# Fitting a nanobody to ribosomal protein uL24

This site on uL24, a protein of the bacterial large ribosomal subunit, mixes exposed aromatic and aliphatic side chains with arginines and glutamines along its strands. A binder has to cover the greasy surface while compensating the polar groups for any water it displaces.

Target sequence: MRTMKIKTGDRVEVLAGKDRGKSGKVIQTFPPERRVVVEGLGRLTRHLRARGNQKGQLVTFWRPVDVSNVALLCPKCGKKTRVGAKTLDTGKRVRVCKKCHETI

Starting nanobody: QVQLVESGGGLVQVGGSLRLSCVVSGSSSFHMYVGWYRQAPGKRREMVADIILIDILDYAGSVKGRFTISRDNAKKTSYLQMNNVKPEDTGVYYCRLGFFRSYWGQGTQVTVSS

A model of the two together, with the target as the first chain:
Amino acid sequence: MRTMKIKTGDRVEVLAGKDRGKSGKVIQTFPPERRVVVEGLGRLTRHLRARGNQKGQLVTFWRPVDVSNVALLCPKCGKKTRVGAKTLDTGKRVRVCKKCHETI
Amino acid sequence: QVQLVESGGGLVQVGGSLRLSCVVSGSSSFHMYVGWYRQAPGKRREMVADIILIDILDYAGSVKGRFTISRDNAKKTSYLQMNNVKPEDTGVYYCRLGFFRSYWGQGTQVTVSS
Repeated sequence: MRTMKIKTGDRVEVLAGKDRGKSGKVIQTFPPERRVVVEGLGRLTRHLRARGNQKGQLVTFWRPVDVSNVALLCPKCGKKTRVGAKTLDTGKRVRVCKKCHETI
Repeated sequence: QVQLVESGGGLVQVGGSLRLSCVVSGSSSFHMYVGWYRQAPGKRREMVADIILIDILDYAGSVKGRFTISRDNAKKTSYLQMNNVKPEDTGVYYCRLGFFRSYWGQGTQVTVSS
């Protein structure tokens, strides 16, 4: 399965590149592209022109990063971990931390 | 491989309207970025409008209030609604994908006539 296991709301640590070692909250995901946006990391700006005579505005956004370059910070044990999955008796699939084995 | 196909160009009278479409197929950055650019003869290709990430929309000042960019994520199709067109809107319109690597369509000609 190629389902992306990192979800909006997760905290992650960046594993490579300029922001290696930094962490933050995932605020957007792009599963088809396998990218996530981590708030506060990879800051970019665009000066948006106002339409007509209105003043423009400066908008900050965060560069998407490849999901393979982030690791979940487990909300239960706090450790940098990979995300596993299991199927409950009800048939529901849930994520599990591969280090502490708690449901995430 | 990525393919971008623009359509909807043609001849339009000053003050008229035209809707361009860009259908994207293949693996792409479509959901992170899509943009429309145009090139008039003898001029550089310029940004007209784009959608960055989920909801950041940007427009060139010259098209403010007249053009609207939109995107249908399920169909992987972007639209450029052109209203109240002017002679300076004449040119070849290209859609672009590219948060990281740029992909361009072949373009669709828009000609504004009086």

Numbering runs sequentially along each chain, without an antibody scheme. All structures and binding effects here are computed, not measured. Each mutant is built on and compared with the reference, the best design so far.

## S28N and H31L

In CDR1, S28 grazes target E33, while H31 rests on target P32 and E33, hydrogen-bonding to the glutamate through backbone and side chain. With both swaps, the modelled interface deteriorates. N28 reaches target P32 and L31 lies against target F30 and P32, but binder I56 leaves target V59. The new packing probably cannot repay the lost hydrogen bonds.

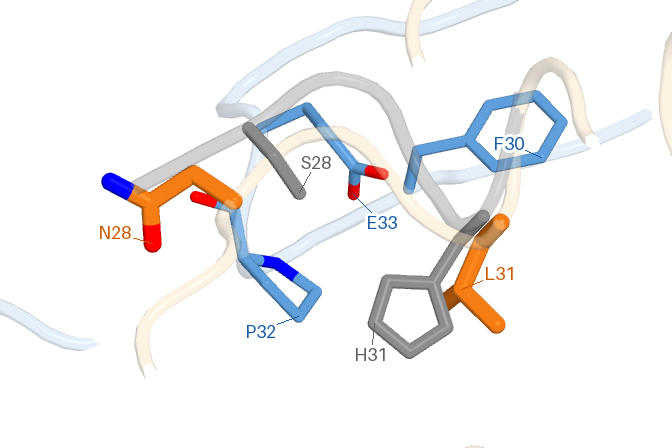
H31L and S28N beside target F30, P32 and E33, with old side chains gray, new ones orange and target residues blue. Each close-up shows one of several predicted models, with close polar atoms joined by dashes; the text goes by what most predictions agree on, which may be fewer bonds.

## M32T and F100Y

M32 in CDR1 nestles among target F30, E33, R35 and P64, and F100 in CDR3 leans on R35. The mutant is a far poorer predicted binder, with no reliable pose. Threonine may be too short to replace methionine, though either swap could be responsible.

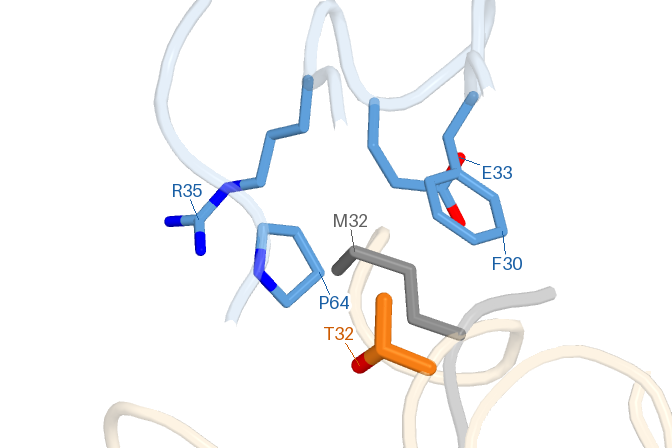
M32T among target F30, E33, R35 and P64.

## Y59R

Y59 in CDR2 lies against target R51. Arginine here is predicted to destabilize the complex greatly. Its placement is uncertain, but repulsion between the positive charges is plausible.

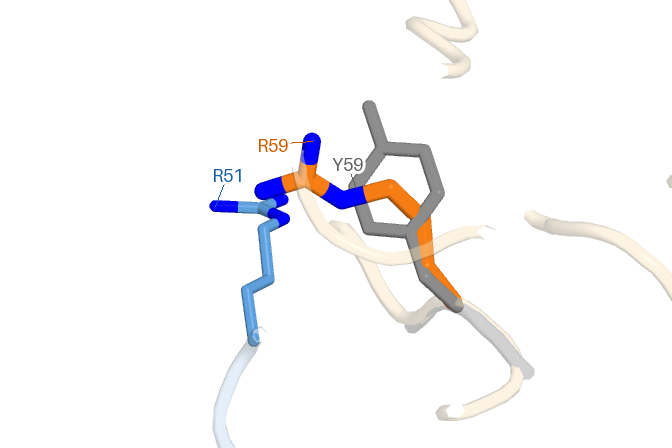
Y59R near target R51, overlaid on the earlier design's pose.

## I54N and F99W

I54 in CDR2 touches target Q28 and F30; F99 in CDR3 covers target L44, F61 and P64. Together the swaps are predicted to be strongly deleterious, and no dependable pose emerges. Tryptophan may crowd its patch, but its effect cannot be separated from asparagine's.

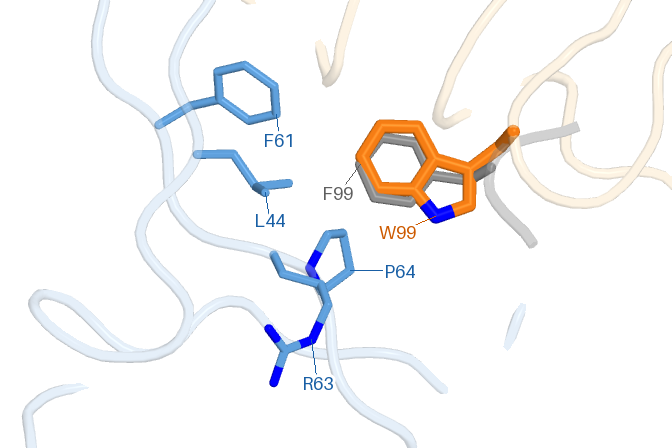
F99W with target L44, F61, R63 and P64.

## D50T

D50 in CDR2 forms a salt bridge with target R46. The modelled interface deteriorates sharply with threonine. T50 only brushes the arginine, suggesting that the charge pair is an important anchor.

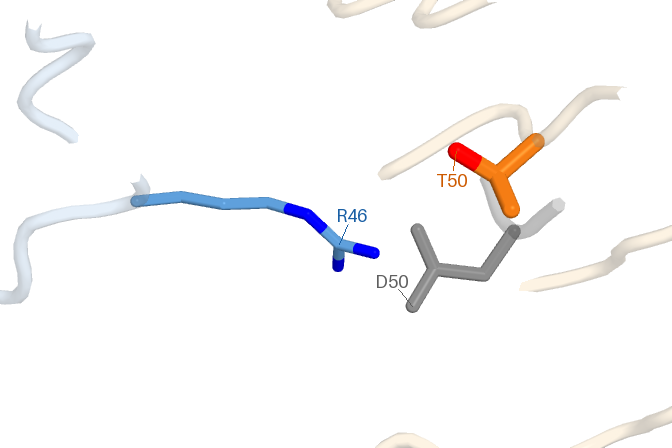
D50T beside target R46.

## I52D

I52 in CDR2 sits against target R46 and F61. Aspartate makes a much poorer predicted binder, whose pose is unresolved. Burying a carboxylate beside an aromatic ring probably costs more than pairing with the arginine could return.

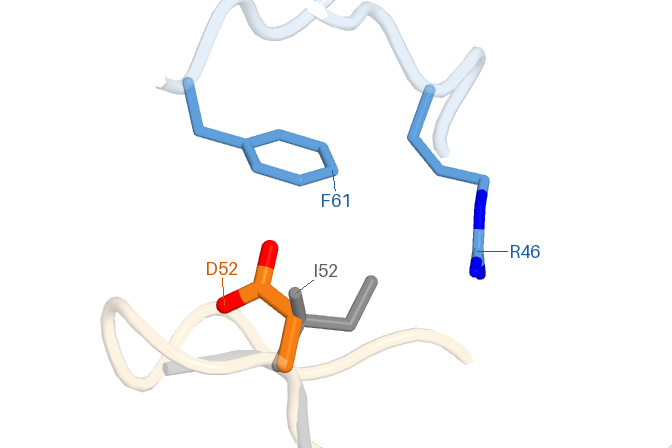
I52D near target R46 and F61, superimposed on the earlier design's pose.

## M32F

This swap changes only binder M32, which contacts target F30, E33, R35 and P64. It is predicted to be highly deleterious. No trustworthy geometry results, but a rigid ring may not fit where flexible methionine does.

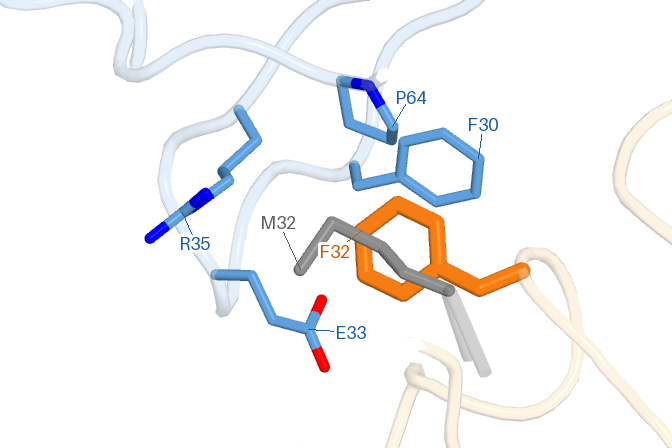
M32F among target F30, E33, R35 and P64.

## Y59N

Binder Y59 trades the ring resting on target R51 for a small amide. The change is predicted to destabilize the complex markedly. N59 does hydrogen-bond to that arginine, but this apparently cannot replace a broad aromatic face, which Y59R also removes.

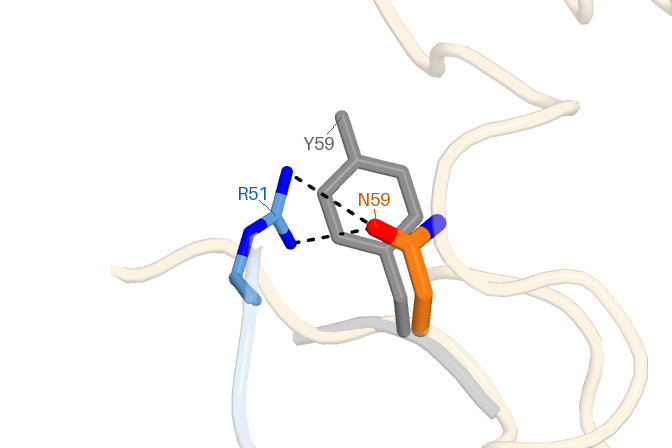
Y59N beside target R51.

## H31L and L53I

Binder H31 engages target P32 and E33, while L53 in CDR2 meets target F30, V37, F61 and P64. The modelled interface deteriorates severely, leaving the pose in doubt. Leucine lacks histidine's polar groups, and isoleucine's branching near the backbone may add a shape mismatch.

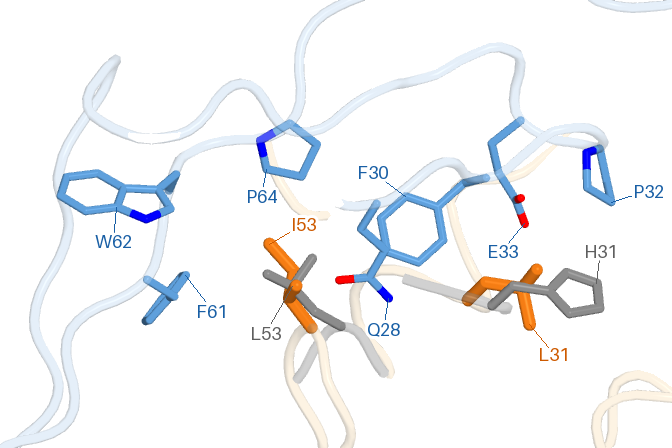
L53I and H31L with target Q28, F30, P32, E33, F61, W62 and P64.

## D58L

D58 in CDR2 makes a salt bridge with target R46 and touches target L48. With leucine the modelled interface improves, and this mutant becomes the reference.

L58 lies against target R46, L48 and V59. Elsewhere, binder E46 gains a salt bridge to target R51, binder M47 meets target L48, and binder Y59 makes a backbone hydrogen bond to target Q57, while binder K64 stops packing against R51. Leucine probably suits these largely nonpolar surroundings, with binder D50 still there to balance the charge of target R46.

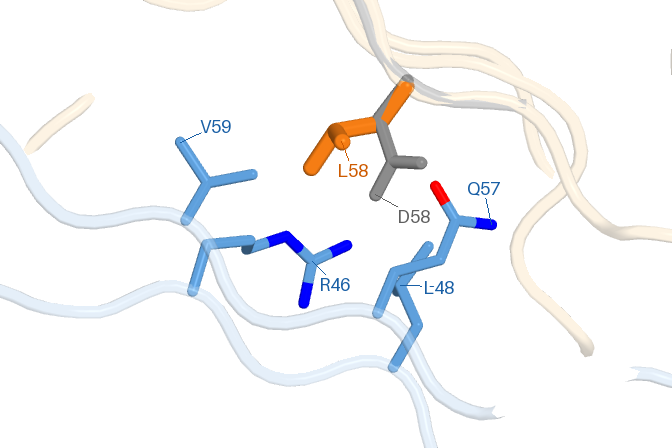
D58L with target R46, L48, Q57 and V59, the old binder overlaid on the new pose.

## I54S and F99K

Binder I54 contacts target Q28 and F30, and binder F99 sits over target L44, F61 and P64. This mutant is a far poorer predicted binder and cannot be placed reliably. A charge on that hydrophobic patch is a likely liability, although the lysine is not tested alone.

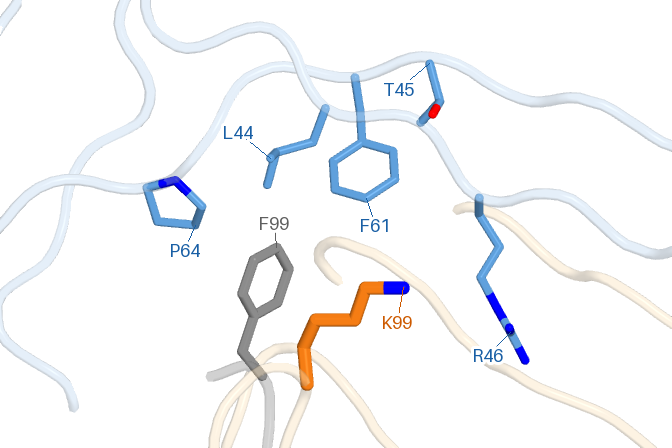
F99K near target L44, T45, R46, F61 and P64, overlaid on the earlier design's pose.

## F30K

The binder's own F30, in CDR1, makes a backbone hydrogen bond to target E33. Lysine is predicted to be strongly deleterious, with no clear pose. A backbone contact does not explain this sensitivity to the side chain.

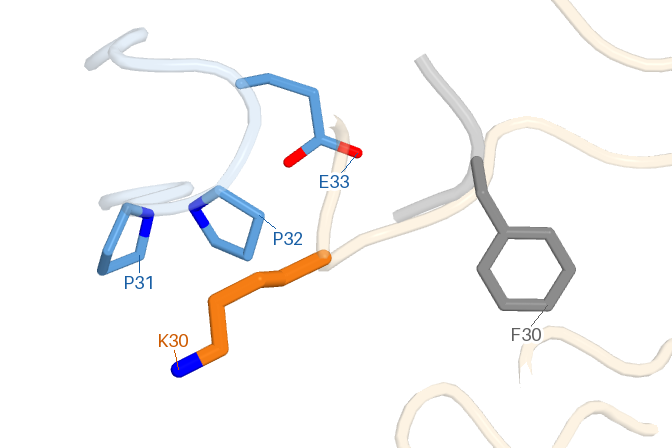
F30K near target P31, P32 and E33, set onto the earlier design's pose.

## L53F and F100Y

Binder L53 fits among target F30, V37, F61 and P64; binder F100 now touches target R35 and R63. Enlarging both is predicted to destabilize the complex greatly. The geometry is uncertain: phenylalanine may overfill leucine's space, but F100Y, shared with an earlier poor mutant, could also contribute.

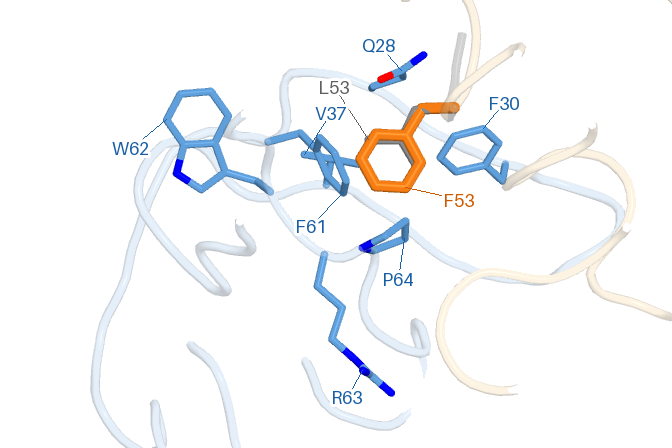
L53F with target Q28, F30, V37, F61, W62, R63 and P64.

## F30Y

This swap adds a hydroxyl to binder F30, whose backbone bonds to target E33. The modelled interface deteriorates sharply and no convincing pose remains. The contacts again offer no explanation; perhaps phenylalanine helps shape CDR1 in a way neither tyrosine nor lysine can.

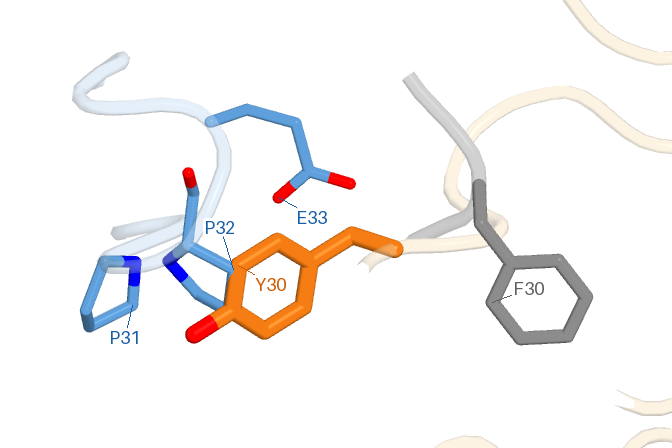
F30Y near target P31, P32 and E33, superimposed on the earlier design's pose.

## S29E and I54S

S29 in CDR1 skims target E33, and binder I54 lies against target Q28 and F30. The pair is predicted to be beneficial, and both swaps join D58L in the reference.

E29 still makes only glancing contact. S54 gives up target F30 but stays against Q28, hydrogen-bonding to it through backbone and side chain, and binder F100 gains target P64. Serine's polar match to glutamine is the more visible explanation, though neither swap is isolated. The result also points to lysine as the trouble in the I54S and F99K mutant.

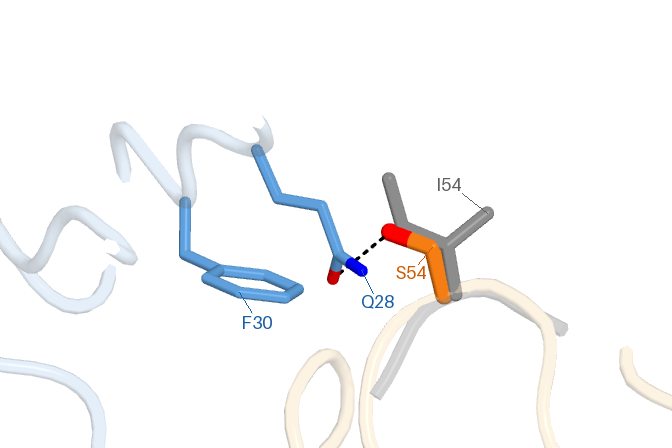
I54S beside target Q28 and F30.

## F99Y

Binder F99, over target L44, F61 and P64, acquires a hydroxyl. The result is a poorer predicted binder.

Y99 hydrogen-bonds to the backbone of target T45 and touches target R46 and F61, leaving L44 and P64. Binder Y33 picks up target F61 and P64, and binder Y37 hydrogen-bonds to target R46, but binder F100 loses target R35 and P64. Satisfying the hydroxyl seems to draw CDR3 away from better packing.

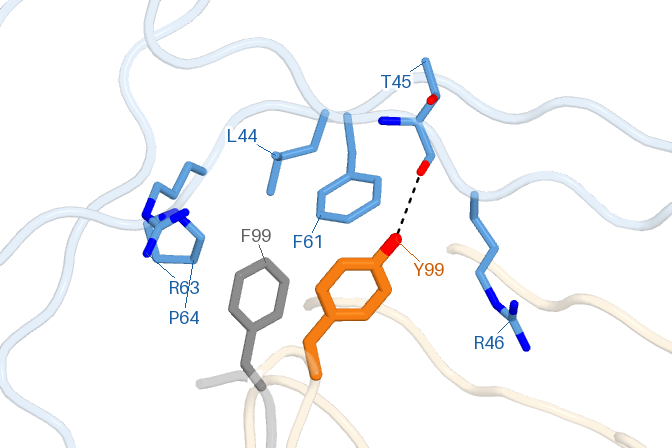
F99Y with target L44, T45, R46, F61, R63 and P64.

## F30I and H31L

Binder F30 and H31 both hydrogen-bond to target E33, and H31 also rests on target P32. Making both aliphatic is predicted to be severely deleterious. The pose is undetermined, but an altered loop shape may compound the loss of histidine's side-chain bond.

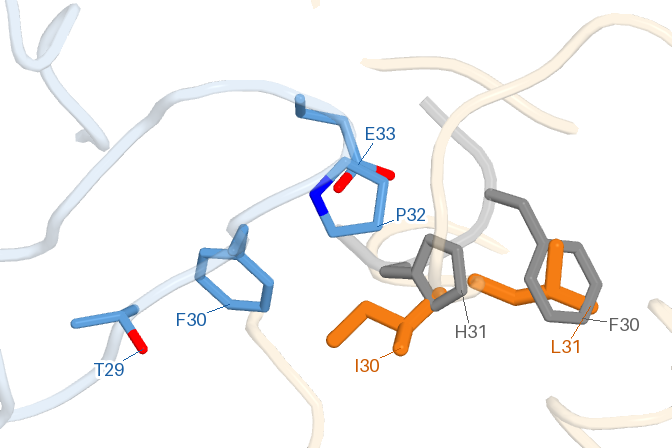
H31L and F30I near target T29, F30, P32 and E33, overlaid on the earlier design's pose.

## H31F

Phenylalanine keeps a ring where binder H31 meets target P32 and bonds to E33. The swap is predicted to destabilize the complex greatly, and yields no reliable pose. Taken with the leucine mutants, it suggests that histidine's polarity matters here.

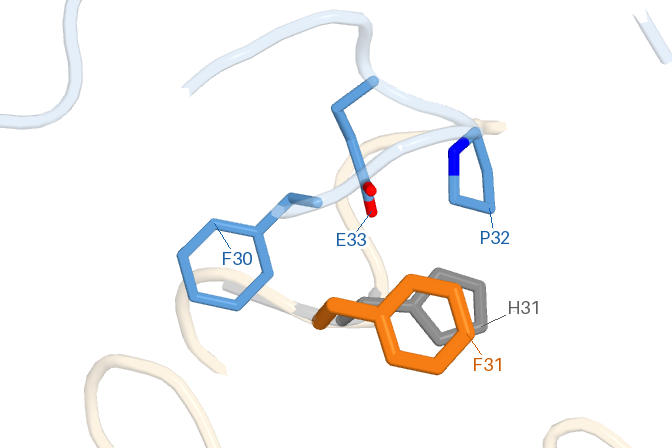
H31F beside target F30, P32 and E33.

## What the target asks of a binder

The best design carries S29E, I54S and D58L. It is a far better predicted binder than the starting nanobody, with a confidently modelled interface.

Final sequence: QVQLVESGGGLVQVGGSLRLSCVVSGSSEFHMYVGWYRQAPGKRREMVADIILSDILLYAGSVKGRFTISRDNAKKTSYLQMNNVKPEDTGVYYCRLGFFRSYWGQGTQVTVSS

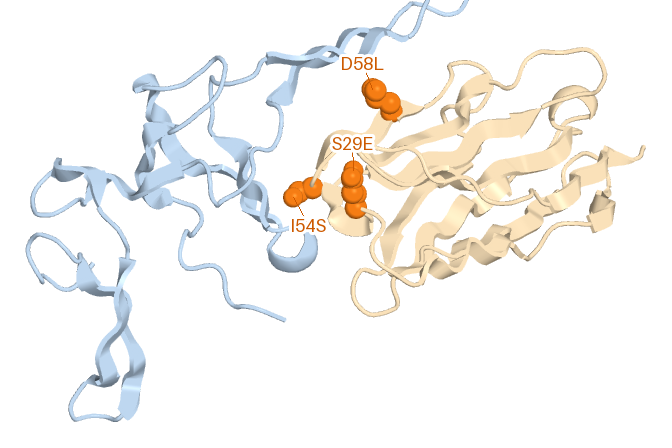
The final complex, with the target pale blue, the binder pale orange and the side chains changed by S29E, I54S and D58L as orange spheres.

The predictions favor a closely fitted hydrophobic core, with binder M32, I52, L53, I56 and F99 covering the surface around target F30, F61 and P64. Binder L58 extends that cover to target L48 and V59, while F100 lies against target R35, R63 and P64.

Around this core they favor specific polar partners: an acid at binder position 50 for target R46, histidine at 31 for target E33, and possibly serine at 54 for target Q28, whose predicted benefit appears only alongside binder E29. They also favor keeping binder F30 and Y59.

They argue against putting charges or larger rings into the core, and against trading established aromatic packing for a new hydrogen bond.